Substitutions in a minibinder against a Chloroflexota F420-dependent oxidoreductase

Target, a TIGR03618 family F420-dependent PPOX class oxidoreductase from a Chloroflexota bacterium: MQTDLRPEDLADLLEQPLIGVLATRRADDTILLSPVWWEWRDGGFNVWAEAEDNGKVRHIRRDSRVSFVMANQDWPYKGLEIRADATVSTTDFYGVLRRTADRFLGTEEAEAMVASHAEGVVIRIQPGHVRGWSYEDEV

Starting minibinder, 92 residues: MDFKKAIDAGKAIVLELGNGEVALVKFDKEDNAYYIRFGKGEEVTKAEAFPTAEEAQKYVNEKYKILSAKEIDVSEHPKGNWKALLEKLAEN

Structure prediction before any mutation:
């Protein structure tokens, strides 16, 4: 197993429509784990959410520390974990929604989702601490 | 205004603050916490959370000048959209 891999070493993983898991901190210091769609874009991750009152968004607005992970399900296994401070804005919400929905569902479904969302926010995760791994050397 | 009394009655509280910010005080059942979301213009800027309404009230009273306070029905603002909140404030 290769370790200490970075996002640039895992381009094939980052191209796949994988569910990611975003960890946010509740007010009582317990962790919420959210399965999310994501995109790798401009050297970081974007995750959309439908409102400021979404649980993960409220958590980030209070405490910006997040962990984020994705891994493929087919051999050879690869994965990437990010620990960072996330930010929340409305910038490019419909772009992020469209691109992620297109990747996971296809173009027609993506346009339908864009049309059905009157608002939303983007969670931006620039890599801080990175842990990448791969079993590719065992193929 | 008494945050605990209002929230126990199923309300949220909207505050106008002396620094030009607006704040929404609301109980979150999932986190079992009293959240205060702060915004300026149409954007939320940060949030704080407290285990009791009394602690939330003390925080605001100590850190901000409160220009006005209004109770709103939680059912009237279910999503917490900041723009919609400002529009509801303008209706009254």
């Amino acid at each position: 197993m290769q370790t200490d891999l970075r996002p640039e070493d895992l381009a094939d993983l980052l191209e796949q429509p994988l569910i990611g898991v975003l960890a946010t901190r509740r007010a009582d210091d317990t962790i919420l784990l959210s399965p999310v769609w994501w995109e790798w874009r401009d050297g970081g991750f974007n995750v959309w959410a439908e409102a400021e009152d979404n649980g993960k968004v409220r958590h980030i607005r209070r405490d910006s520390r997040v962990s984020f992970v994705m891994a493929n399900q087919d051999w050879p296994y690869k994965g990437l974990e990010i620990r960072a401070d996330a930010t929340v804005s409305t910038t490019d919400f419909y772009g992020v929604l469209r691109r992620t929905a297109d990747r996971f569902l296809g173009t027609e479904e993506a346009e339908a989702m864009v049309a059905s969302h009157a608002e939303g926010v983007v969670i931006r995760i620039q890599p801080g601490h990175v842990r990448g791994w791969s079993y590719e050397d065992e193929v | 205004m008494d945050f605990k009394k209002a929230i126990d009655a199923g309300k949220a509280i909207v505050l106008e603050l002396g620094n030009g910010e607006v704040a929404l005080v609301k109980f979150d059942k999932e986190d079992n916490a009293y959240y205060i979301r702060f915004g300026k213009g149409e954007e939320v800027t940060k949030a704080e959370a407290f285990p009791t309404a009394e602690e939330a009230q003390k925080y605001v009273n100590e850190k901000y000048k409160i220009l006005s306070a209004k109770e709103i029905d939680v059912s009237e603002h279910p999503k917490g959209n900041w723009k919609a909140l400002l529009e509801k404030l303008a209706e009254n």

The target site comprises helical Arg58, His59, Arg61 and Arg62, strand residue Arg26, and loop residues including Ala27, Ala51 to Asn54, and Glu119. The binder faces it with strands 2 to 4 and nearby loops. All structures and outcomes here are computed, not measured, and real binding may differ. Substitutions are always in the binder, and each variant is built on the incumbent, the best design so far.

1. D31T and A49E. Binder loop residue Asp31 forms salt bridges with target Arg26 and Arg58 and a hydrogen bond with His59; binder Ala49 grazes target Ala27 and Arg62. With both substitutions, the modelled complex seems more loosely bound. No reliable pose emerges, but losing a carboxylate among basic residues is a plausible cause. The starting design remains the incumbent.

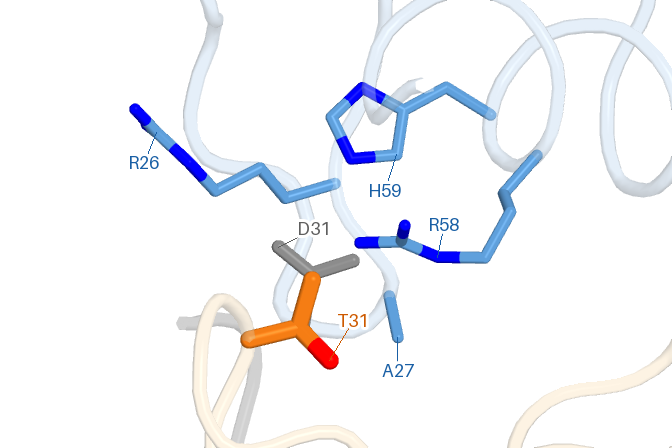
D31T overlaid on the earlier pose, with the old side chain gray, the new one orange, and target Arg26, Ala27, Arg58 and His59 blue. In every panel, a dashed line is a polar contact in that particular model; only those that persist from model to model count as bonds in the text.

2. E30L, Y35Q and K46D. Binder Tyr35, on strand 3, rests against target Arg58, while binder Glu30 and Lys46 make only glancing contacts. With these in place, predicted binding falls. The binder's placement is uncertain; glutamine may be a poor replacement for a ring lying against arginine.

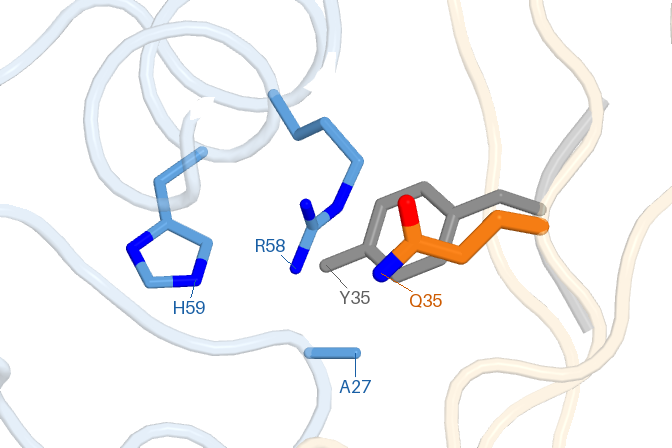
Y35Q overlaid on the earlier pose, near target Ala27, Arg58 and His59.

3. V44I, A47P and K79L. Binder Val44 and Ala47, on strand 4, both touch target Arg61 and make backbone hydrogen bonds with it; binder Lys79 is peripheral. The variant is predicted to hold the target less firmly. Its pose is unresolved, though proline lacks an amide hydrogen and could disrupt the backbone pairing.

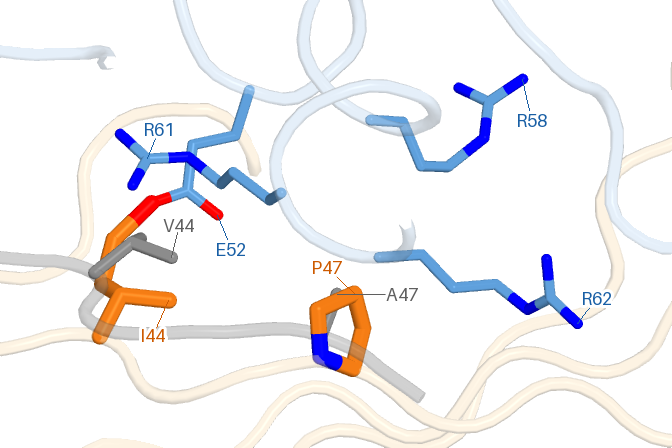
A47P and V44I, with target Glu52, Arg58, Arg61 and Arg62.

4. K26R and Y35H. Binder Lys26, on strand 2, forms a salt bridge with target Asp53, and binder Tyr35 lies against target Arg58. Under these substitutions, computed binding is worse. Both are fairly conservative, and without a dependable pose the contacts offer no explanation.

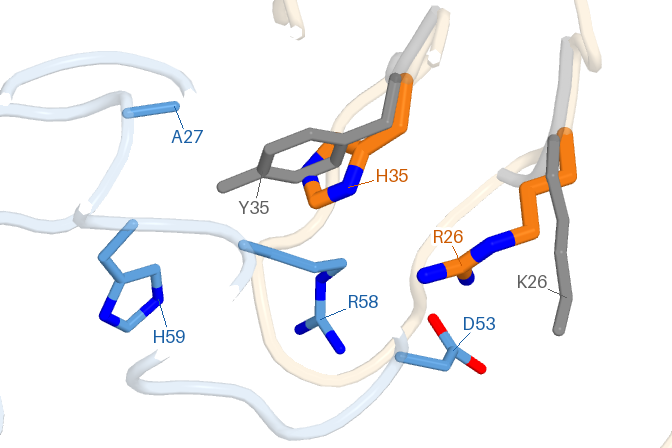
Y35H and K26R overlaid on the earlier pose, near target Ala27, Asp53, Arg58 and His59.

5. Y35W, K46H and G80A. Binder Tyr35 contacts target Arg58, while binder Lys46 skims target Arg61 and binder Gly80 skims target Glu52 and Asp53. Predicted affinity is diminished versus the incumbent. The variant cannot be placed with confidence, so crowding by tryptophan is only a guess.

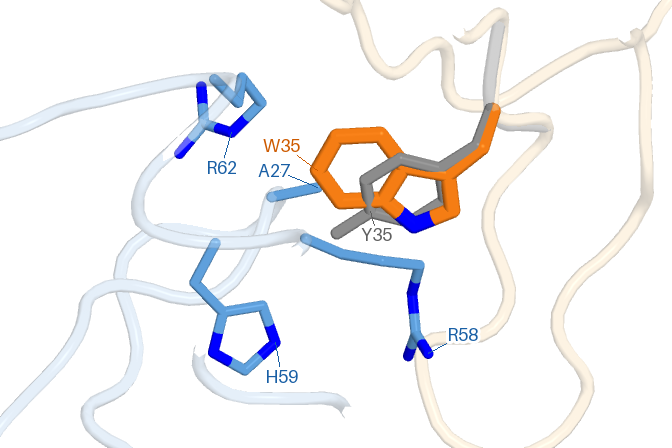
Y35W overlaid on the earlier pose, near target Ala27, Arg58, His59 and Arg62.

6. V44E and A47D. Both original residues sit against target Arg61, and the valine also meets target Glu52. The predicted change in binding is a decrease, with no trustworthy pose. Acids might seem suited to arginine, but glutamate could repel target Glu52, and aspartate tends to destabilize strands.

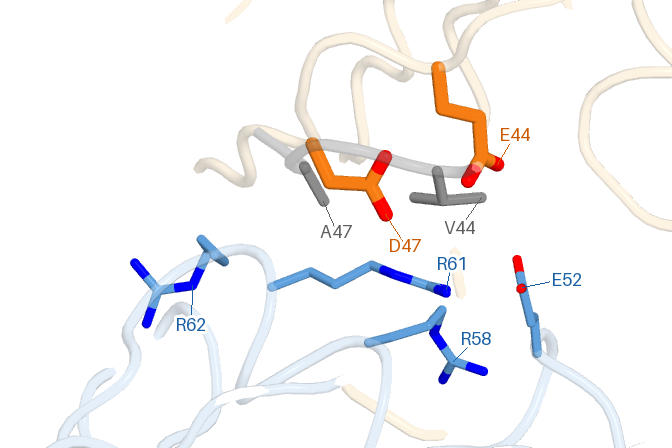
V44E and A47D, with target Glu52, Arg58, Arg61 and Arg62.

7. D28L, K79S and N81S. Binder Asp28 pairs with target Arg58, binder Asn81 hydrogen-bonds to target Glu119, and binder Lys79 brushes target Ala51 and Asp53. With these substitutions, the modelled complex seems more loosely bound. Its geometry is uncertain, but leucine cannot keep the salt bridge, which may contribute.

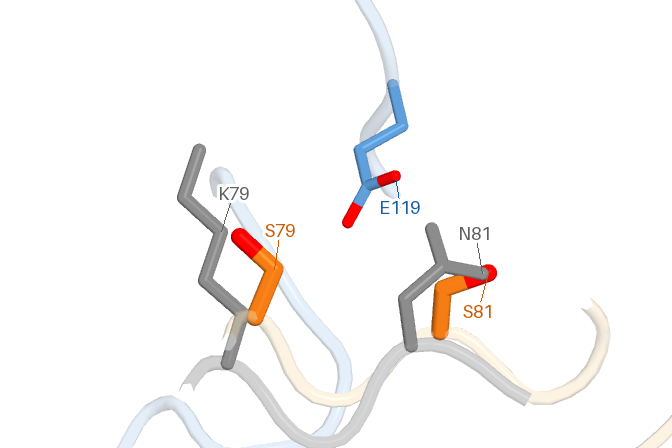
K79S and N81S overlaid on the earlier pose, near target Glu119.

8. R37D and V44R. Binder Arg37, on strand 3, leans on target Asp53; binder Val44 contacts target Glu52 and Arg61. With the pair in place, predicted binding rises, and this variant becomes the incumbent. Binder Asp37 just reaches target Arg58, and binder Arg44 lies against target Arg61 despite their like charges. Binder Asp31 and Tyr35 gain contacts with target Ala27, although the aspartate loses its salt bridge to target Arg26. Binder Lys26 leaves target Asp53 and now sits near the positive Arg58. Reversing the charge at position 37 may suit this basic patch, but neither substitution is tested alone.

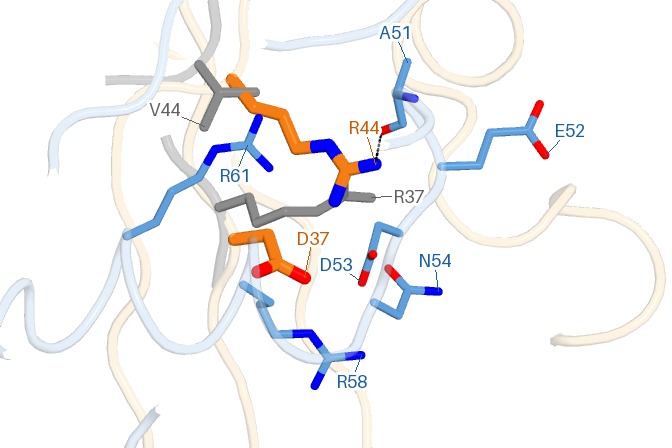
V44R and R37D, with target Ala51 to Asn54, Arg58 and Arg61.

9. K26Y, D28W and D37Y. All three binder positions lie near target Arg58, with Asp28 supplying a salt bridge. The variant is predicted to hold the target far less firmly. No pose is well supported; three bulky aromatics probably crowd the arginine while removing two acidic partners.

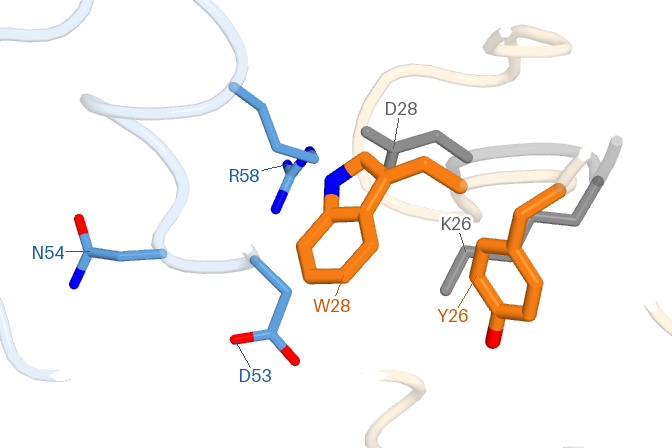
D28W and K26Y, with target Asp53, Asn54 and Arg58.

10. K26E, V60L and L89V. Binder Lys26 sits close to the like charge of target Arg58; binder Val60 and Leu89, in helices, make no stable target contact. Under these substitutions, computed binding is far better, and all three pass into the new incumbent. Binder Glu26 forms a salt bridge with target Arg58, as do binder Asp28 and Asp37 in this design, and binder Tyr35 gains contact with target Arg62. Turning repulsion into attraction is the likeliest reason, though the helix substitutions, still away from the target, could contribute indirectly.

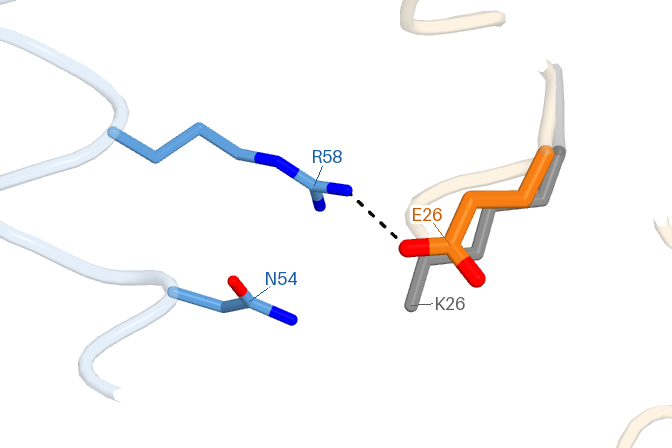
K26E, with target Asn54 and Arg58.

11. D28A, R44Y and A47S. Binder Asp28 pairs with target Arg58, while binder Arg44 and Ala47 lie against target Arg61. Predicted affinity is greatly diminished versus the incumbent. Binder Ser47 keeps the alanine's contacts and Tyr44 adds a backbone hydrogen bond with target Arg61, but binder Ala28 scarcely reaches target Arg58. The missing salt bridge is the leading suspect.

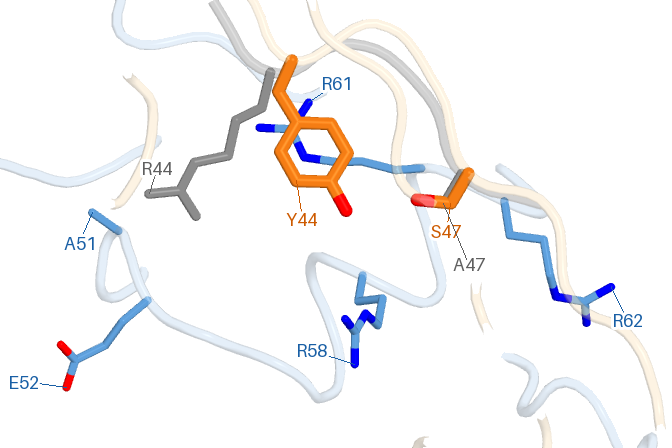
A47S and R44Y, with target Ala51, Glu52, Arg58, Arg61 and Arg62.

12. G80K and E87K. Binder Gly80 grazes target Glu52 and Glu119; binder Glu87, on helix 3, has no lasting target contact. The predicted change in binding is essentially none, and the incumbent stays. Binder Lys80 now touches target Glu52 without forming a salt bridge, and this peripheral contact appears to add little.

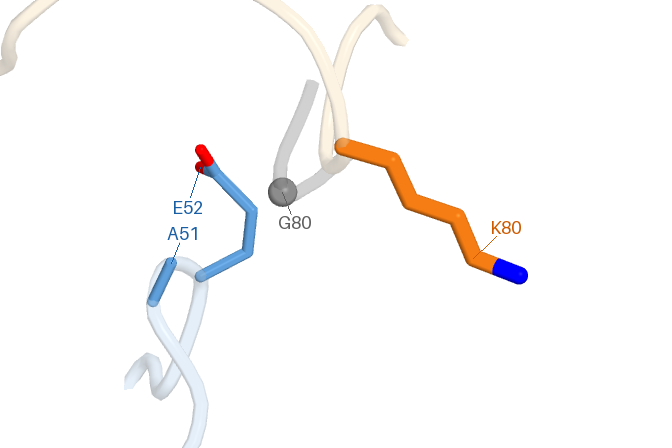
G80K, with target Ala51 and Glu52.

13. E26D and Y35D. Binder Glu26 pairs with target Arg58, and binder Tyr35 spans target Ala27, Arg58 and Arg62. With both substitutions, the modelled complex seems much more loosely bound. Binder Asp26, apparently too short, loses contact. Binder Asp35 forms a salt bridge with target Arg58 but gives up the ring's other contacts, and hydrogen bonds to the target backbone at Ala27 and Arg61 disappear. Added negative charge seems unable to replace reach and shape.

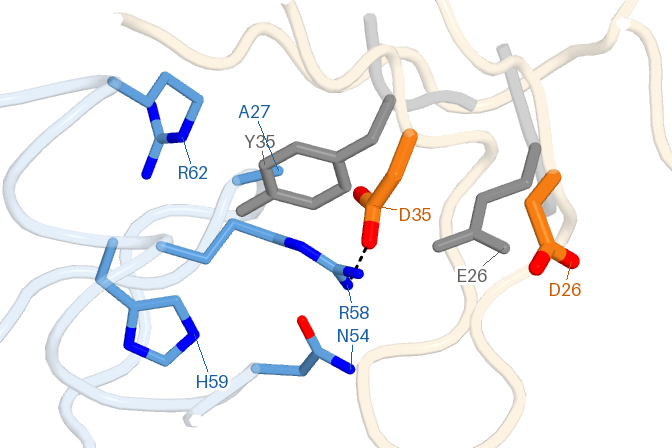
Y35D and E26D, with target Ala27, Asn54, Arg58, His59 and Arg62.

14. E26R and R44K. Binder Glu26 pairs with target Arg58, and binder Arg44 rests on target Arg61. With these in place, predicted binding falls sharply. Binder Lys44 gains a salt bridge with target Glu52, but binder Arg26 returns a positive charge to the vicinity of target Arg58, which probably outweighs that gain.

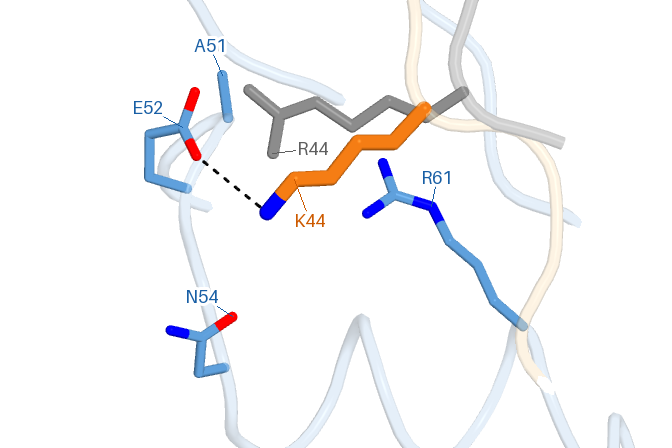
R44K, with target Ala51, Glu52, Asn54 and Arg61.

15. E30G, A47M and E48P. Binder Glu30 forms a salt bridge with target Arg26, binder Ala47 pairs backbone to backbone with target Arg61, and binder Glu48 brushes target Arg62. The variant is predicted to hold the target far less firmly. With its pose unresolved, the lost acid and a proline in strand 4 are both possible causes.

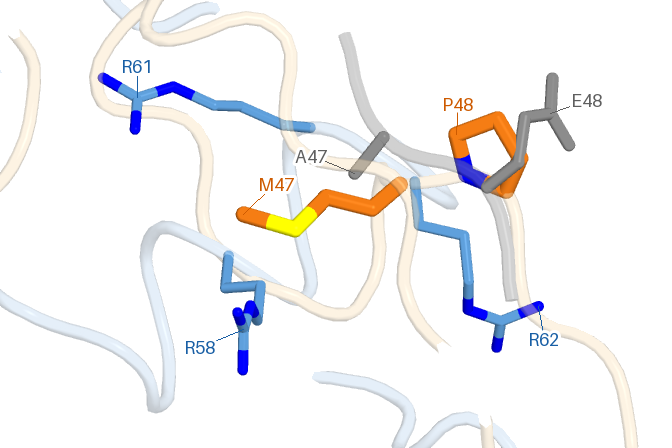
A47M and E48P overlaid on the earlier pose, near target Arg58, Arg61 and Arg62.

16. D37W, R44V and G80A. Binder Asp37 pairs with target Arg58, binder Arg44 contacts target Arg61, and binder Gly80 is peripheral. Under these substitutions, computed binding is far worse. Binder Trp37 lies across target Arg58 and Arg61, and binder Val44 restores a backbone hydrogen bond. However, binder positions 26 and 37 both lose their salt bridges, suggesting that packing cannot replace charge pairing here.

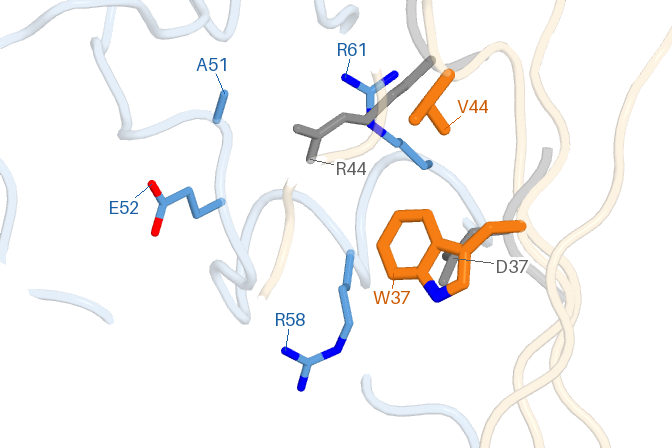
R44V and D37W, with target Ala51, Glu52, Arg58 and Arg61.

17. D31N and A49P. Binder Asp31 hydrogen-bonds to target His59 and the backbone of Ala27; binder Ala49 makes only light contact. Predicted affinity is greatly diminished versus the incumbent, and no credible pose emerges. The neutral amide may weaken the loop's hydrogen bonds, or proline may distort strand 4.

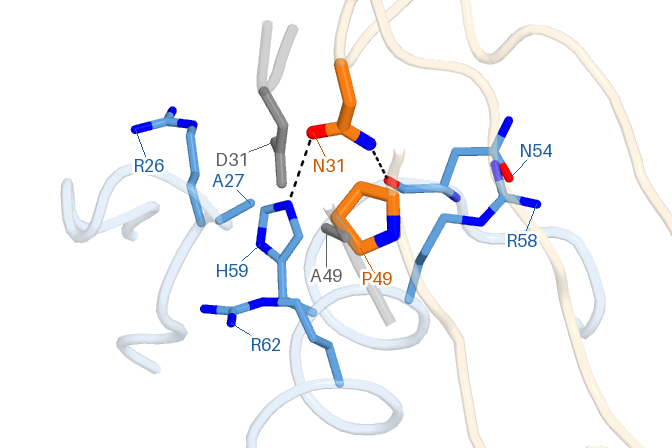
D31N and A49P, with target Arg26, Ala27, Asn54, Arg58, His59 and Arg62.

18. R44N and A47Y. Binder Arg44 touches target Arg61, and binder Ala47 fits against target Arg61 and Arg62. The predicted change in binding is a large decrease. The new contacts are uncertain, but tyrosine may be too large where the two backbones meet.

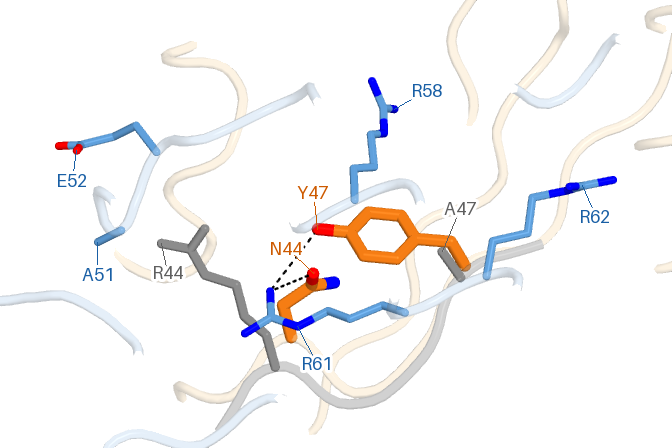
A47Y and R44N, with target Ala51, Glu52, Arg58, Arg61 and Arg62.

19. R44Y and K79N. Binder Arg44 rests on target Arg61, while binder Lys79 skims target Glu52 and Asn54. With both substitutions, the modelled complex seems more loosely bound. Binder Tyr44 still meets target Arg61, and binder Asn79 grazes target Ala51 and Asp53, so the contacts do not explain the decline.

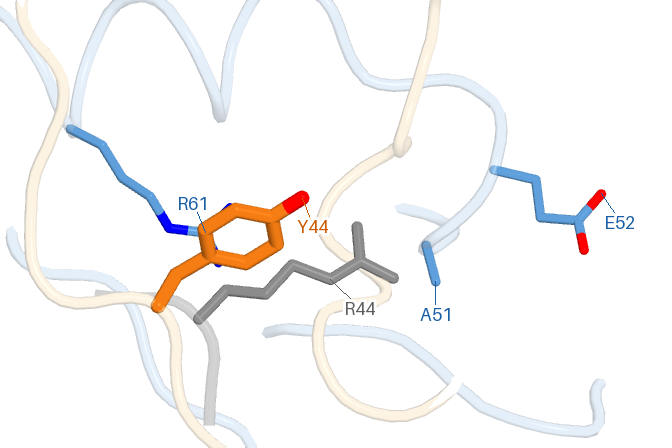
R44Y, with target Ala51, Glu52 and Arg61.

The best design overall is variant 10, which carries K26E, R37D, V44R, V60L and L89V. Its interface is confidently modelled, and its predicted binding is far better than that of the starting design.

Final sequence: MDFKKAIDAGKAIVLELGNGEVALVEFDKEDNAYYIDFGKGEERTKAEAFPTAEEAQKYLNEKYKILSAKEIDVSEHPKGNWKALLEKVAEN

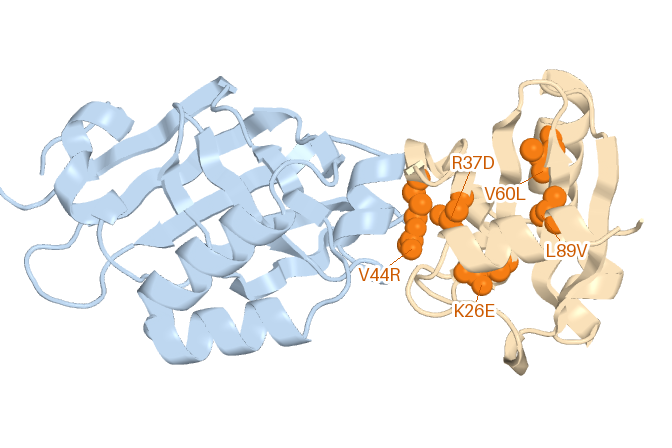
The final complex, with the target pale blue, the binder pale orange, and side chains that differ from the start as orange spheres.

The predictions favor an acidic binder face against this arginine-rich site. Binder Glu26, Asp28 and Asp37 converge on target Arg58, with glutamate's reach apparently useful at position 26. In the binder's loop, Glu30 pairs with target Arg26, while binder Asp31 hydrogen-bonds to target Ala27 and His59.

Alongside the acids, they favor tyrosine at binder position 35 for broad packing and a small residue at 47, where the backbone pairs with target Arg61. Binder Arg44 also lies against Arg61, though its own contribution is never isolated. The changes to avoid appear to be positive or bulky residues in place of the acids around target Arg58, prolines in strand 4, and acids at the packing positions 35, 44 and 47. Since every variant combines substitutions, these preferences for single positions remain inferences.